Redesigning a Minibinder Against a Nucleotidyl Transferase Domain, One Design at a Time

The target is the polymerase nucleotidyl transferase domain-containing protein, and the binder is a minibinder of 78 residues.

Target sequence: MAAADEILSSIKSQVLAVVPGAKVLLFGSRAYGVPTSESDWDILILTEQPVDSAIKKNIHTNLFPLSVKIGAFINTLTVQKDDWENNPSYYSLHQTVKSRMVQA

Starting binder sequence: MSEEEEEEALIEKYLALFKENFKRQIRLELRFSGGGDDDDDDDDDDDDDSEDFQRLLAEYIELARPIILELIREARRR

The rankings below come from computed interface scores, not from measured affinities, and the structures are computed models too.

The first design carried the mutation F32Q, and it ranked far worse than the starting binder, which therefore stayed the current lead. Phe32 sits on the binder's first helix, where it packed against the target's Leu77 and Tyr90. With glutamine there, the model no longer placed the binder with any confidence, so there are no new contacts to read. A likely reason is that a polar, non-aromatic side chain is a poor substitute for phenylalanine beside a leucine and a tyrosine.

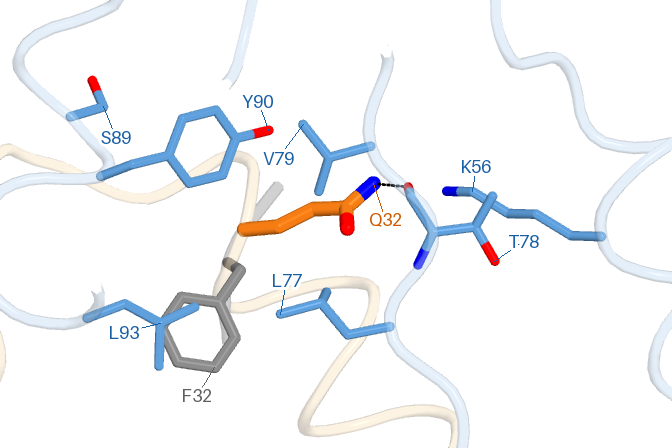
Close-up of F32Q, with the old side chain in gray, the new one in orange and the target's residues, including Leu77 and Tyr90, in blue. The close-ups each come from a single predicted structure, whose polar contacts are dashed; the text follows the consensus of the predictions, so the two can differ.

The next design combined R24D/L28K, both on helix 1. Predicted affinity fell sharply, and the current lead was unchanged. Arg24 had formed a salt bridge with the target's Asp40, while Leu28 had packed on the target's Leu77. The model gave no dependable placement for the double mutant. Aspartate at 24 would bring a negative charge toward Asp40, which probably repels it, but the two mutations were never separated, so the blame cannot be divided.

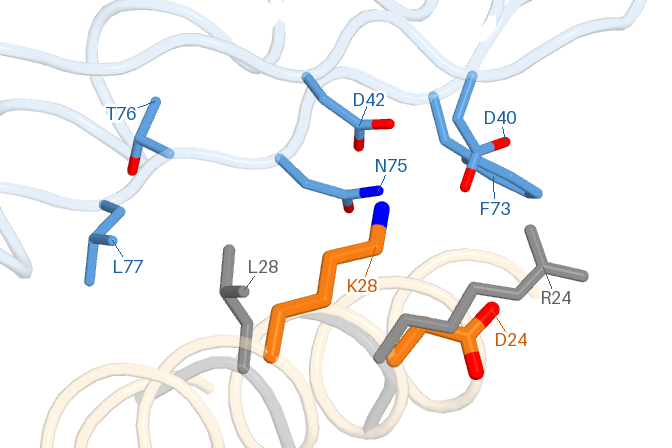
Close-up of R24D/L28K laid onto the earlier design's pose, with the target's Asp40 and Leu77 among the residues drawn.

Then came F32Y/I67T, one mutation on each helix. This design was far superior by the score and became the current lead, so Tyr32 and Thr67 were carried forward. Tyr32 kept the packing on the target's Leu77 and exchanged Tyr90 for Leu93. Thr67 held on to Pro65 but gave up Thr61 and Phe64. Elsewhere, the binder's Tyr14 reached Val68 and Leu17 reached Phe64, while Asn21 lost its hydrogen bond to Asn75. Tyrosine keeps the aromatic ring at 32, which may be part of the gain, though the pair cannot be untangled.

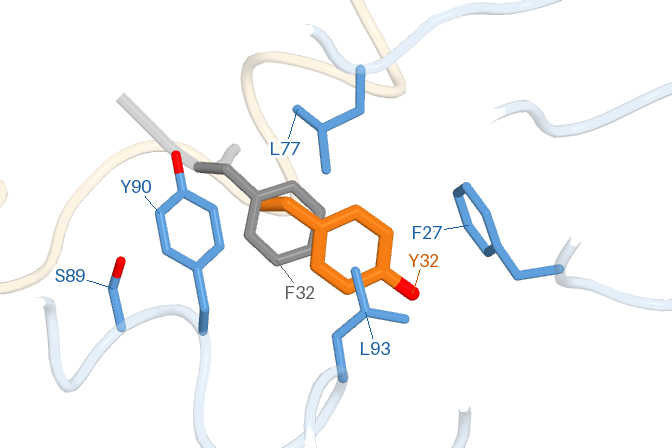
Close-up of F32Y, with the target's Leu77, Tyr90 and Leu93 among the residues drawn.

F18N/L63S followed, and the design ranked far lower than the current lead, which was kept. Phe18, on helix 1, had packed on the target's His60 and Phe64; Leu63, on helix 2, had packed on Lys57 and Asn58. Once both were replaced, no trustworthy arrangement emerged. Asparagine and serine are smaller and more polar than the residues they replaced, so a loss of greasy contact surface is the plausible cause, with the share of each unknown.

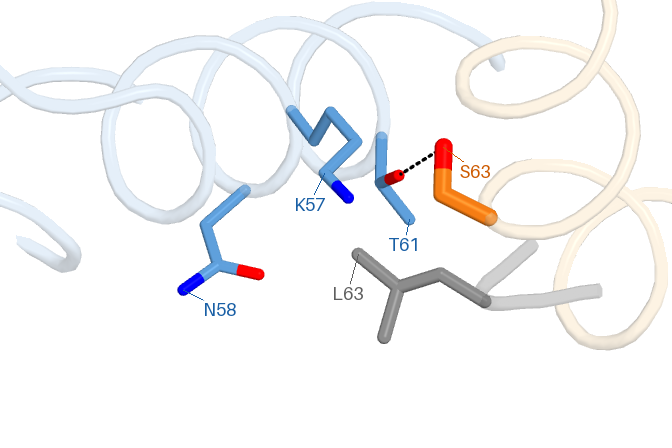
Close-up of L63S, with the target's Lys57, Asn58 and Thr61 drawn.

Y32E returned to position 32 as a single mutation. The result was inferior by the score, and Tyr32 stayed. Glu32 still packed on the target's Leu77 and Leu93, so the change is not one of lost partners at this position. Further away, Leu28 let go of Thr76 and Glu59 no longer packed on Lys57. The inference is that a charged side chain is less at home against two leucines than an aromatic one.

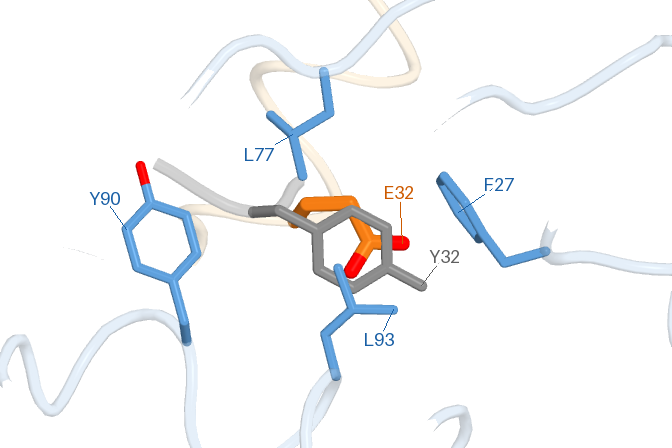
Close-up of Y32E, with the target's Leu77 and Leu93 among the residues drawn.

In L28K/E59V, a charge was added on helix 1 and another removed on helix 2. Predicted affinity dropped a long way, and the lead did not change. Leu28 had been packing on the target's Phe27, Asn75 and Thr76, and Glu59 had both packed on Lys57 and formed a salt bridge with it. The model could not settle on a binding arrangement for this design. Valine has no charge with which to hold Lys57, which may have contributed, but lysine at 28 was changed at the same time.

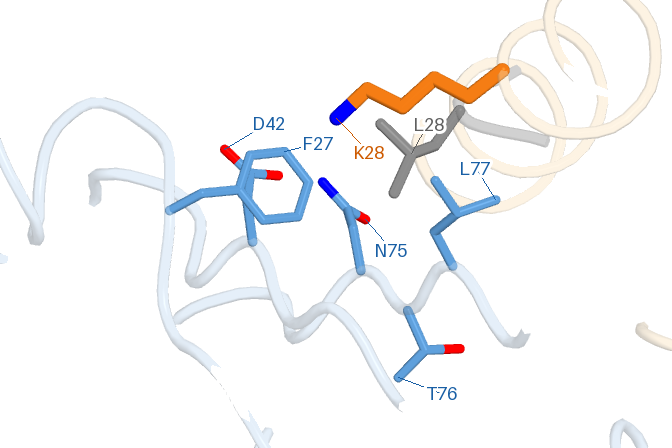
Close-up of L28K, with the target's Phe27, Asn75 and Thr76 among the residues drawn.

F18L tested position 18 alone, and it ranked worse than the current lead, so Phe18 remained. Leu18 still packed on the target's Phe64 but no longer on His60. Three contacts from helix 2 also disappeared: Glu59 and Tyr60 with Lys57, and Ile68 with Phe64. Leucine is greasy but smaller than phenylalanine and not aromatic, which probably explains why it could not cover both target residues.

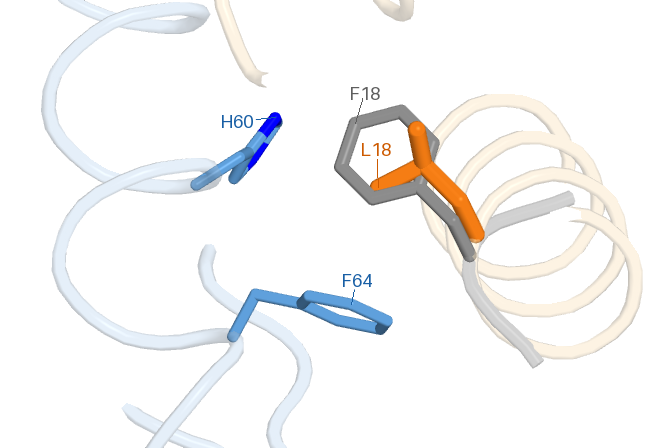
Close-up of F18L, with the target's His60 and Phe64 drawn.

Y14K/F22G changed two aromatic residues on helix 1. It was far inferior by the score, and the lead held. Tyr14 had packed on the target's Val68, whereas Phe22 had only grazed His60. The modelled complex lost its reliability altogether. Lysine puts a charge where a ring had met valine, and glycine has no side chain to offer, so either change could plausibly hurt; the contacts do not say which did.

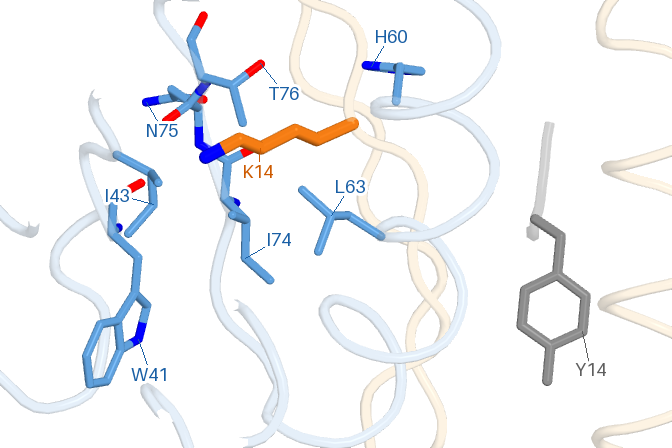
Close-up of Y14K laid onto the earlier design's pose, with the target's His60, Asn75 and Thr76 among the residues drawn.

L28F was another single mutation. Predicted affinity rose, and Phe28 joined Tyr32 and Thr67 in the current lead. Leu28 had touched the target's Phe27, Asn75 and Thr76; Phe28 kept all three and added Asp42 and Leu77. Nearby, the binder's Asn21 gained packing on Phe64 and a hydrogen bond to Ser67, and Tyr32 gained Phe27, while Ala64 lost Thr61. The larger aromatic side chain most likely fills this part of the interface better than leucine did.

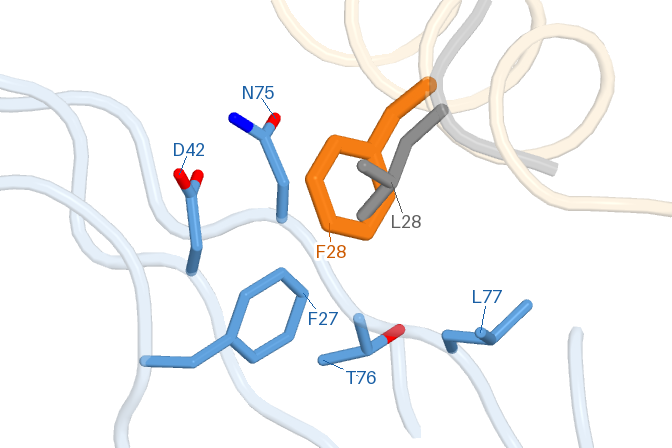
Close-up of L28F, with the target's Phe27, Asp42, Asn75, Thr76 and Leu77 drawn.

L63Q/L71T placed two polar residues on helix 2, and the design ranked far below the current lead, which was retained. Gln63 had no lasting contact with the target, where Leu63 had packed on Lys57 and Asn58. Thr71, by contrast, kept Phe64 and Pro65 and added Val68. The salt bridge from Glu59 to Lys57 was lost, even as Asn21 and Tyr60 gained hydrogen bonds. The contacts point to position 63 as the weaker spot, perhaps because glutamine is too polar there, but the mutations were not tested apart.

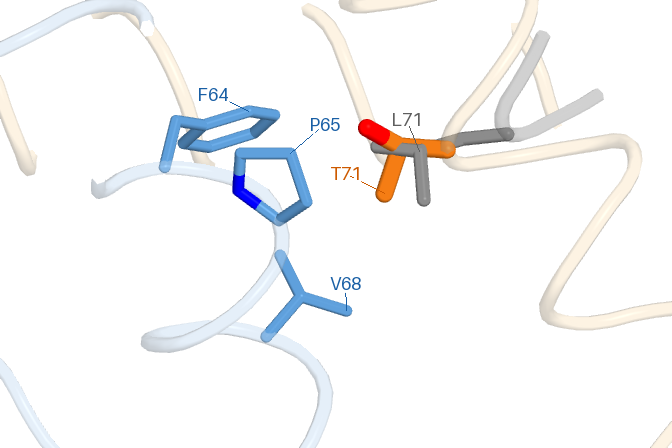
Close-up of L71T, with the target's Phe64, Pro65 and Val68 drawn.

L63V/R78Q came next. It was superior by the score, so Val63 and Gln78 entered the current lead. Val63 kept packing on the target's Lys57 but gave up Asn58. Residue 78, in the tail, touched nothing before or after. The gains lay elsewhere: Glu29 formed a salt bridge with Lys56, and Ala64 and Thr67 both packed on Thr61. The smaller valine, still greasy, may let helix 2 sit closer, although that is a guess and R78Q came with it.

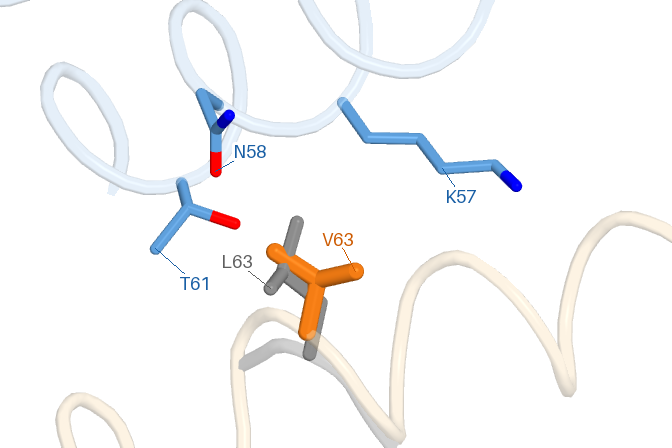
Close-up of L63V, with the target's Lys57, Asn58 and Thr61 drawn.

N21A/F22T altered two neighbors on helix 1, and the design ranked lower than the current lead, which stayed as it was. Ala21 still packed on the target's Phe64 and Phe73 but lost the hydrogen bond to Ser67. Thr22 formed a hydrogen bond to His60, which Phe22 had only brushed. The Glu29 salt bridge with Lys56 was lost, as were the contacts of Ala64 and Thr67 with Thr61. The new hydrogen bond evidently did not make up for the rest, and the pair leaves open which mutation mattered more.

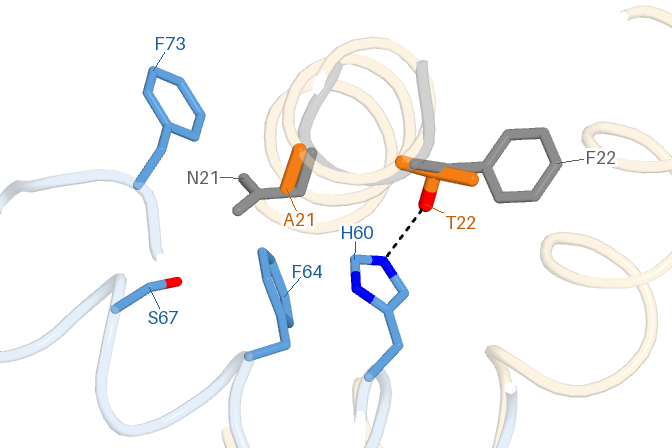
Close-up of N21A/F22T, with the target's His60, Phe64, Ser67 and Phe73 drawn.

M1P/E12R changed two residues that had no steady contact with the target. Predicted affinity was essentially unchanged, and the lead was kept. Neither Pro1 nor Arg12 found a partner. The salt bridge between the binder's Glu29 and the target's Lys56 did vanish, yet the ranking hardly moved, which suggests that this bridge contributes little to the prediction.

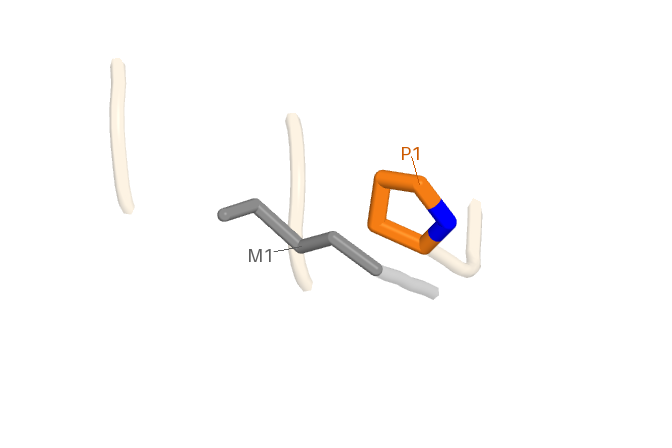
Close-up of M1P, with no target residue near enough to be drawn.

G36E/Y60R paired a loop mutation with one on helix 2. The design ranked far worse, and the current lead went on unchanged. Glu36 just brushed the target's Ser89. Arg60 packed on the target's His60 and formed a hydrogen bond with it, but the packing of Tyr60 on Lys57 was gone. The whole binder also shifted, with Phe18 leaving His60 and Leu17 leaving Phe64. A positive arginine is probably a poor neighbor for Lys57, though G36E may have played a part.

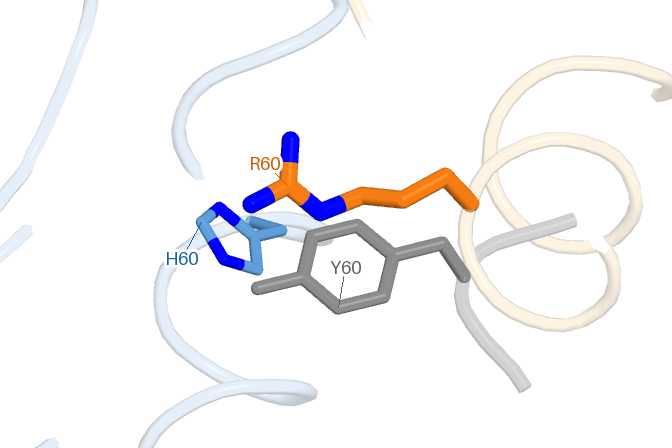
Close-up of Y60R with the old binder laid onto the new pose, showing the target's His60.

E12R/N21A brought back two mutations seen earlier in other company. The design ranked about level with the current lead, which was not replaced. Arg12 again touched nothing, and Ala21 again packed on the target's Phe64 and Phe73 without the hydrogen bond to Ser67. The bridge from Glu29 to Lys56 was lost here too. Small, greasy alanine seems able to keep the useful packing, which hints that F22T was the costlier half of N21A/F22T.

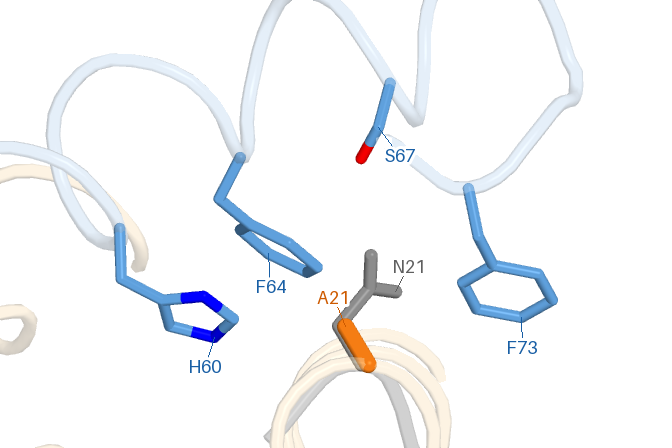
Close-up of N21A, with the target's His60, Phe64, Ser67 and Phe73 drawn.

N21E/E59T put a charge on helix 1 and took one from helix 2. Predicted affinity fell steeply, and the lead was untouched. Asn21 had packed on the target's Phe64 and Phe73 and bonded to Ser67; Glu59 had packed on Lys57 and bridged to it. The model offered no believable pose in return. Threonine cannot form a salt bridge with Lys57, and a charge at 21 would lie near two phenylalanines, so both are suspects.

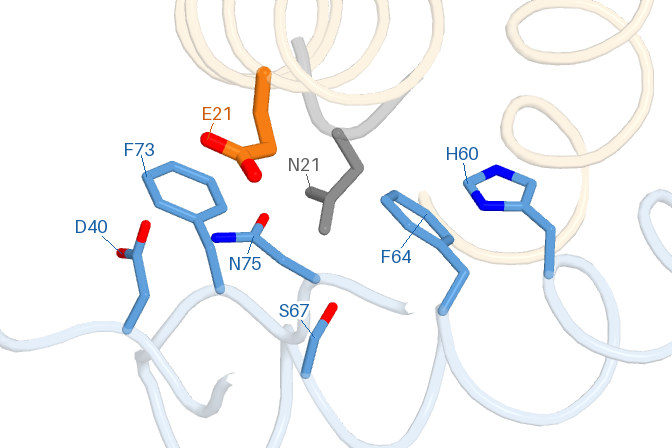
Close-up of N21E, with the target's Phe64, Ser67 and Phe73 among the residues drawn.

F28Y/E59D made two conservative swaps, and the design ranked worse than the current lead, which kept Phe28 and Glu59. Tyr28 gained a hydrogen bond to the target's Asp42 and still packed on Asp42, Asn75 and Thr76, but it lost Phe27 and Leu77. Asp59 merely skimmed Lys57, and the salt bridge was gone. Aspartate is shorter than glutamate, which may be why it fell short, but the two effects cannot be weighed separately.

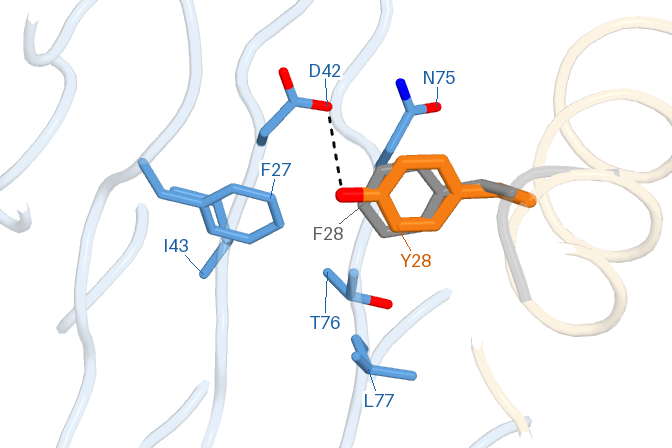
Close-up of F28Y, with the target's Phe27, Asp42 and Leu77 among the residues drawn.

E29Y/T67L placed larger, uncharged side chains on both helices. It was far inferior by the score, and the current lead stood. Glu29 had bridged to the target's Lys56, and Thr67 had packed on Thr61 and Pro65. No convincing complex was predicted. Losing the Lys56 bridge had left the ranking level in other designs, so the added bulk is a likelier culprit, but with no reliable contacts to inspect this remains open.

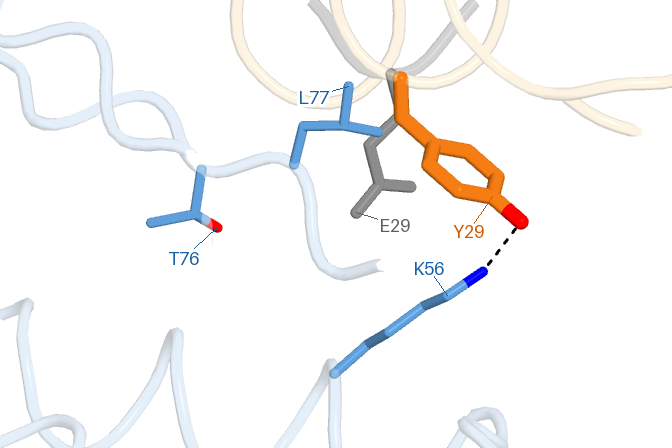
Close-up of E29Y, with the target's Lys56, Thr76 and Leu77 drawn.

The overall best is therefore the design that brought in L63V/R78Q. Relative to the start it carries L28F/F32Y/L63V/I67T/R78Q, and it ranks far better by prediction.

Final binder sequence: MSEEEEEEALIEKYLALFKENFKRQIRFELRYSGGGDDDDDDDDDDDDDSEDFQRLLAEYIEVARPTILELIREARRQ

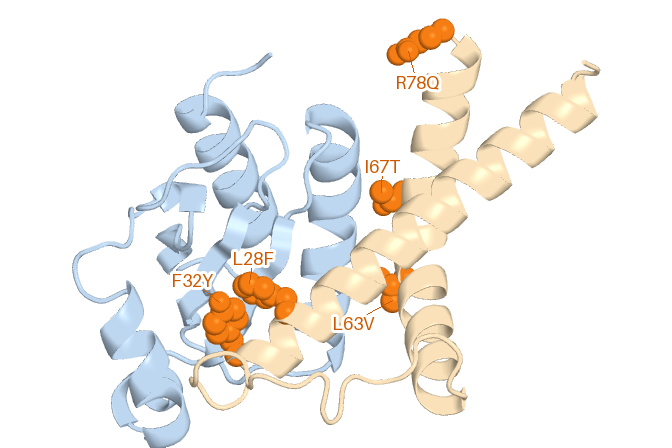
The whole final complex, with the target in pale blue, the binder in pale orange and the side chains that differ from the start as orange spheres.

What this target wants from a binder, as far as the predictions go, is a first helix with aromatic side chains at 18, 28 and 32. Phe18 covers the target's His60 and Phe64, and leucine there was weaker on its own. Phe28 reaches from Phe27 to Leu77 and beat leucine in a single swap; lysine failed twice, each time in company, and tyrosine ranked lower alongside E59D. Position 32 favors tyrosine against Leu77 and Leu93, while glutamine and glutamate each lost ground alone.

On the second helix, position 63 favors a compact, greasy residue beside Lys57. Valine ranked well, and serine and glutamine did not, though every one of them arrived with a partner mutation. Glu59 suits Lys57 by charge and length: valine, threonine and aspartate all accompanied losses, again never alone. Tyr60 and Thr67 look worth keeping, on thinner evidence.

Some positions are more forgiving. Asn21 can apparently become alanine, but glutamate there came with a collapse. Glu12 tolerated arginine, and the Glu29 bridge to Lys56 seems dispensable, though tyrosine at 29 is not thereby safe. Arg24 matches Asp40, and reversing its charge is best avoided. Overall, the predictions favor aromatic and greasy packing on the first helix, a negative charge facing Lys57, and no polar or charged replacements where the binder meets the target's greasy residues.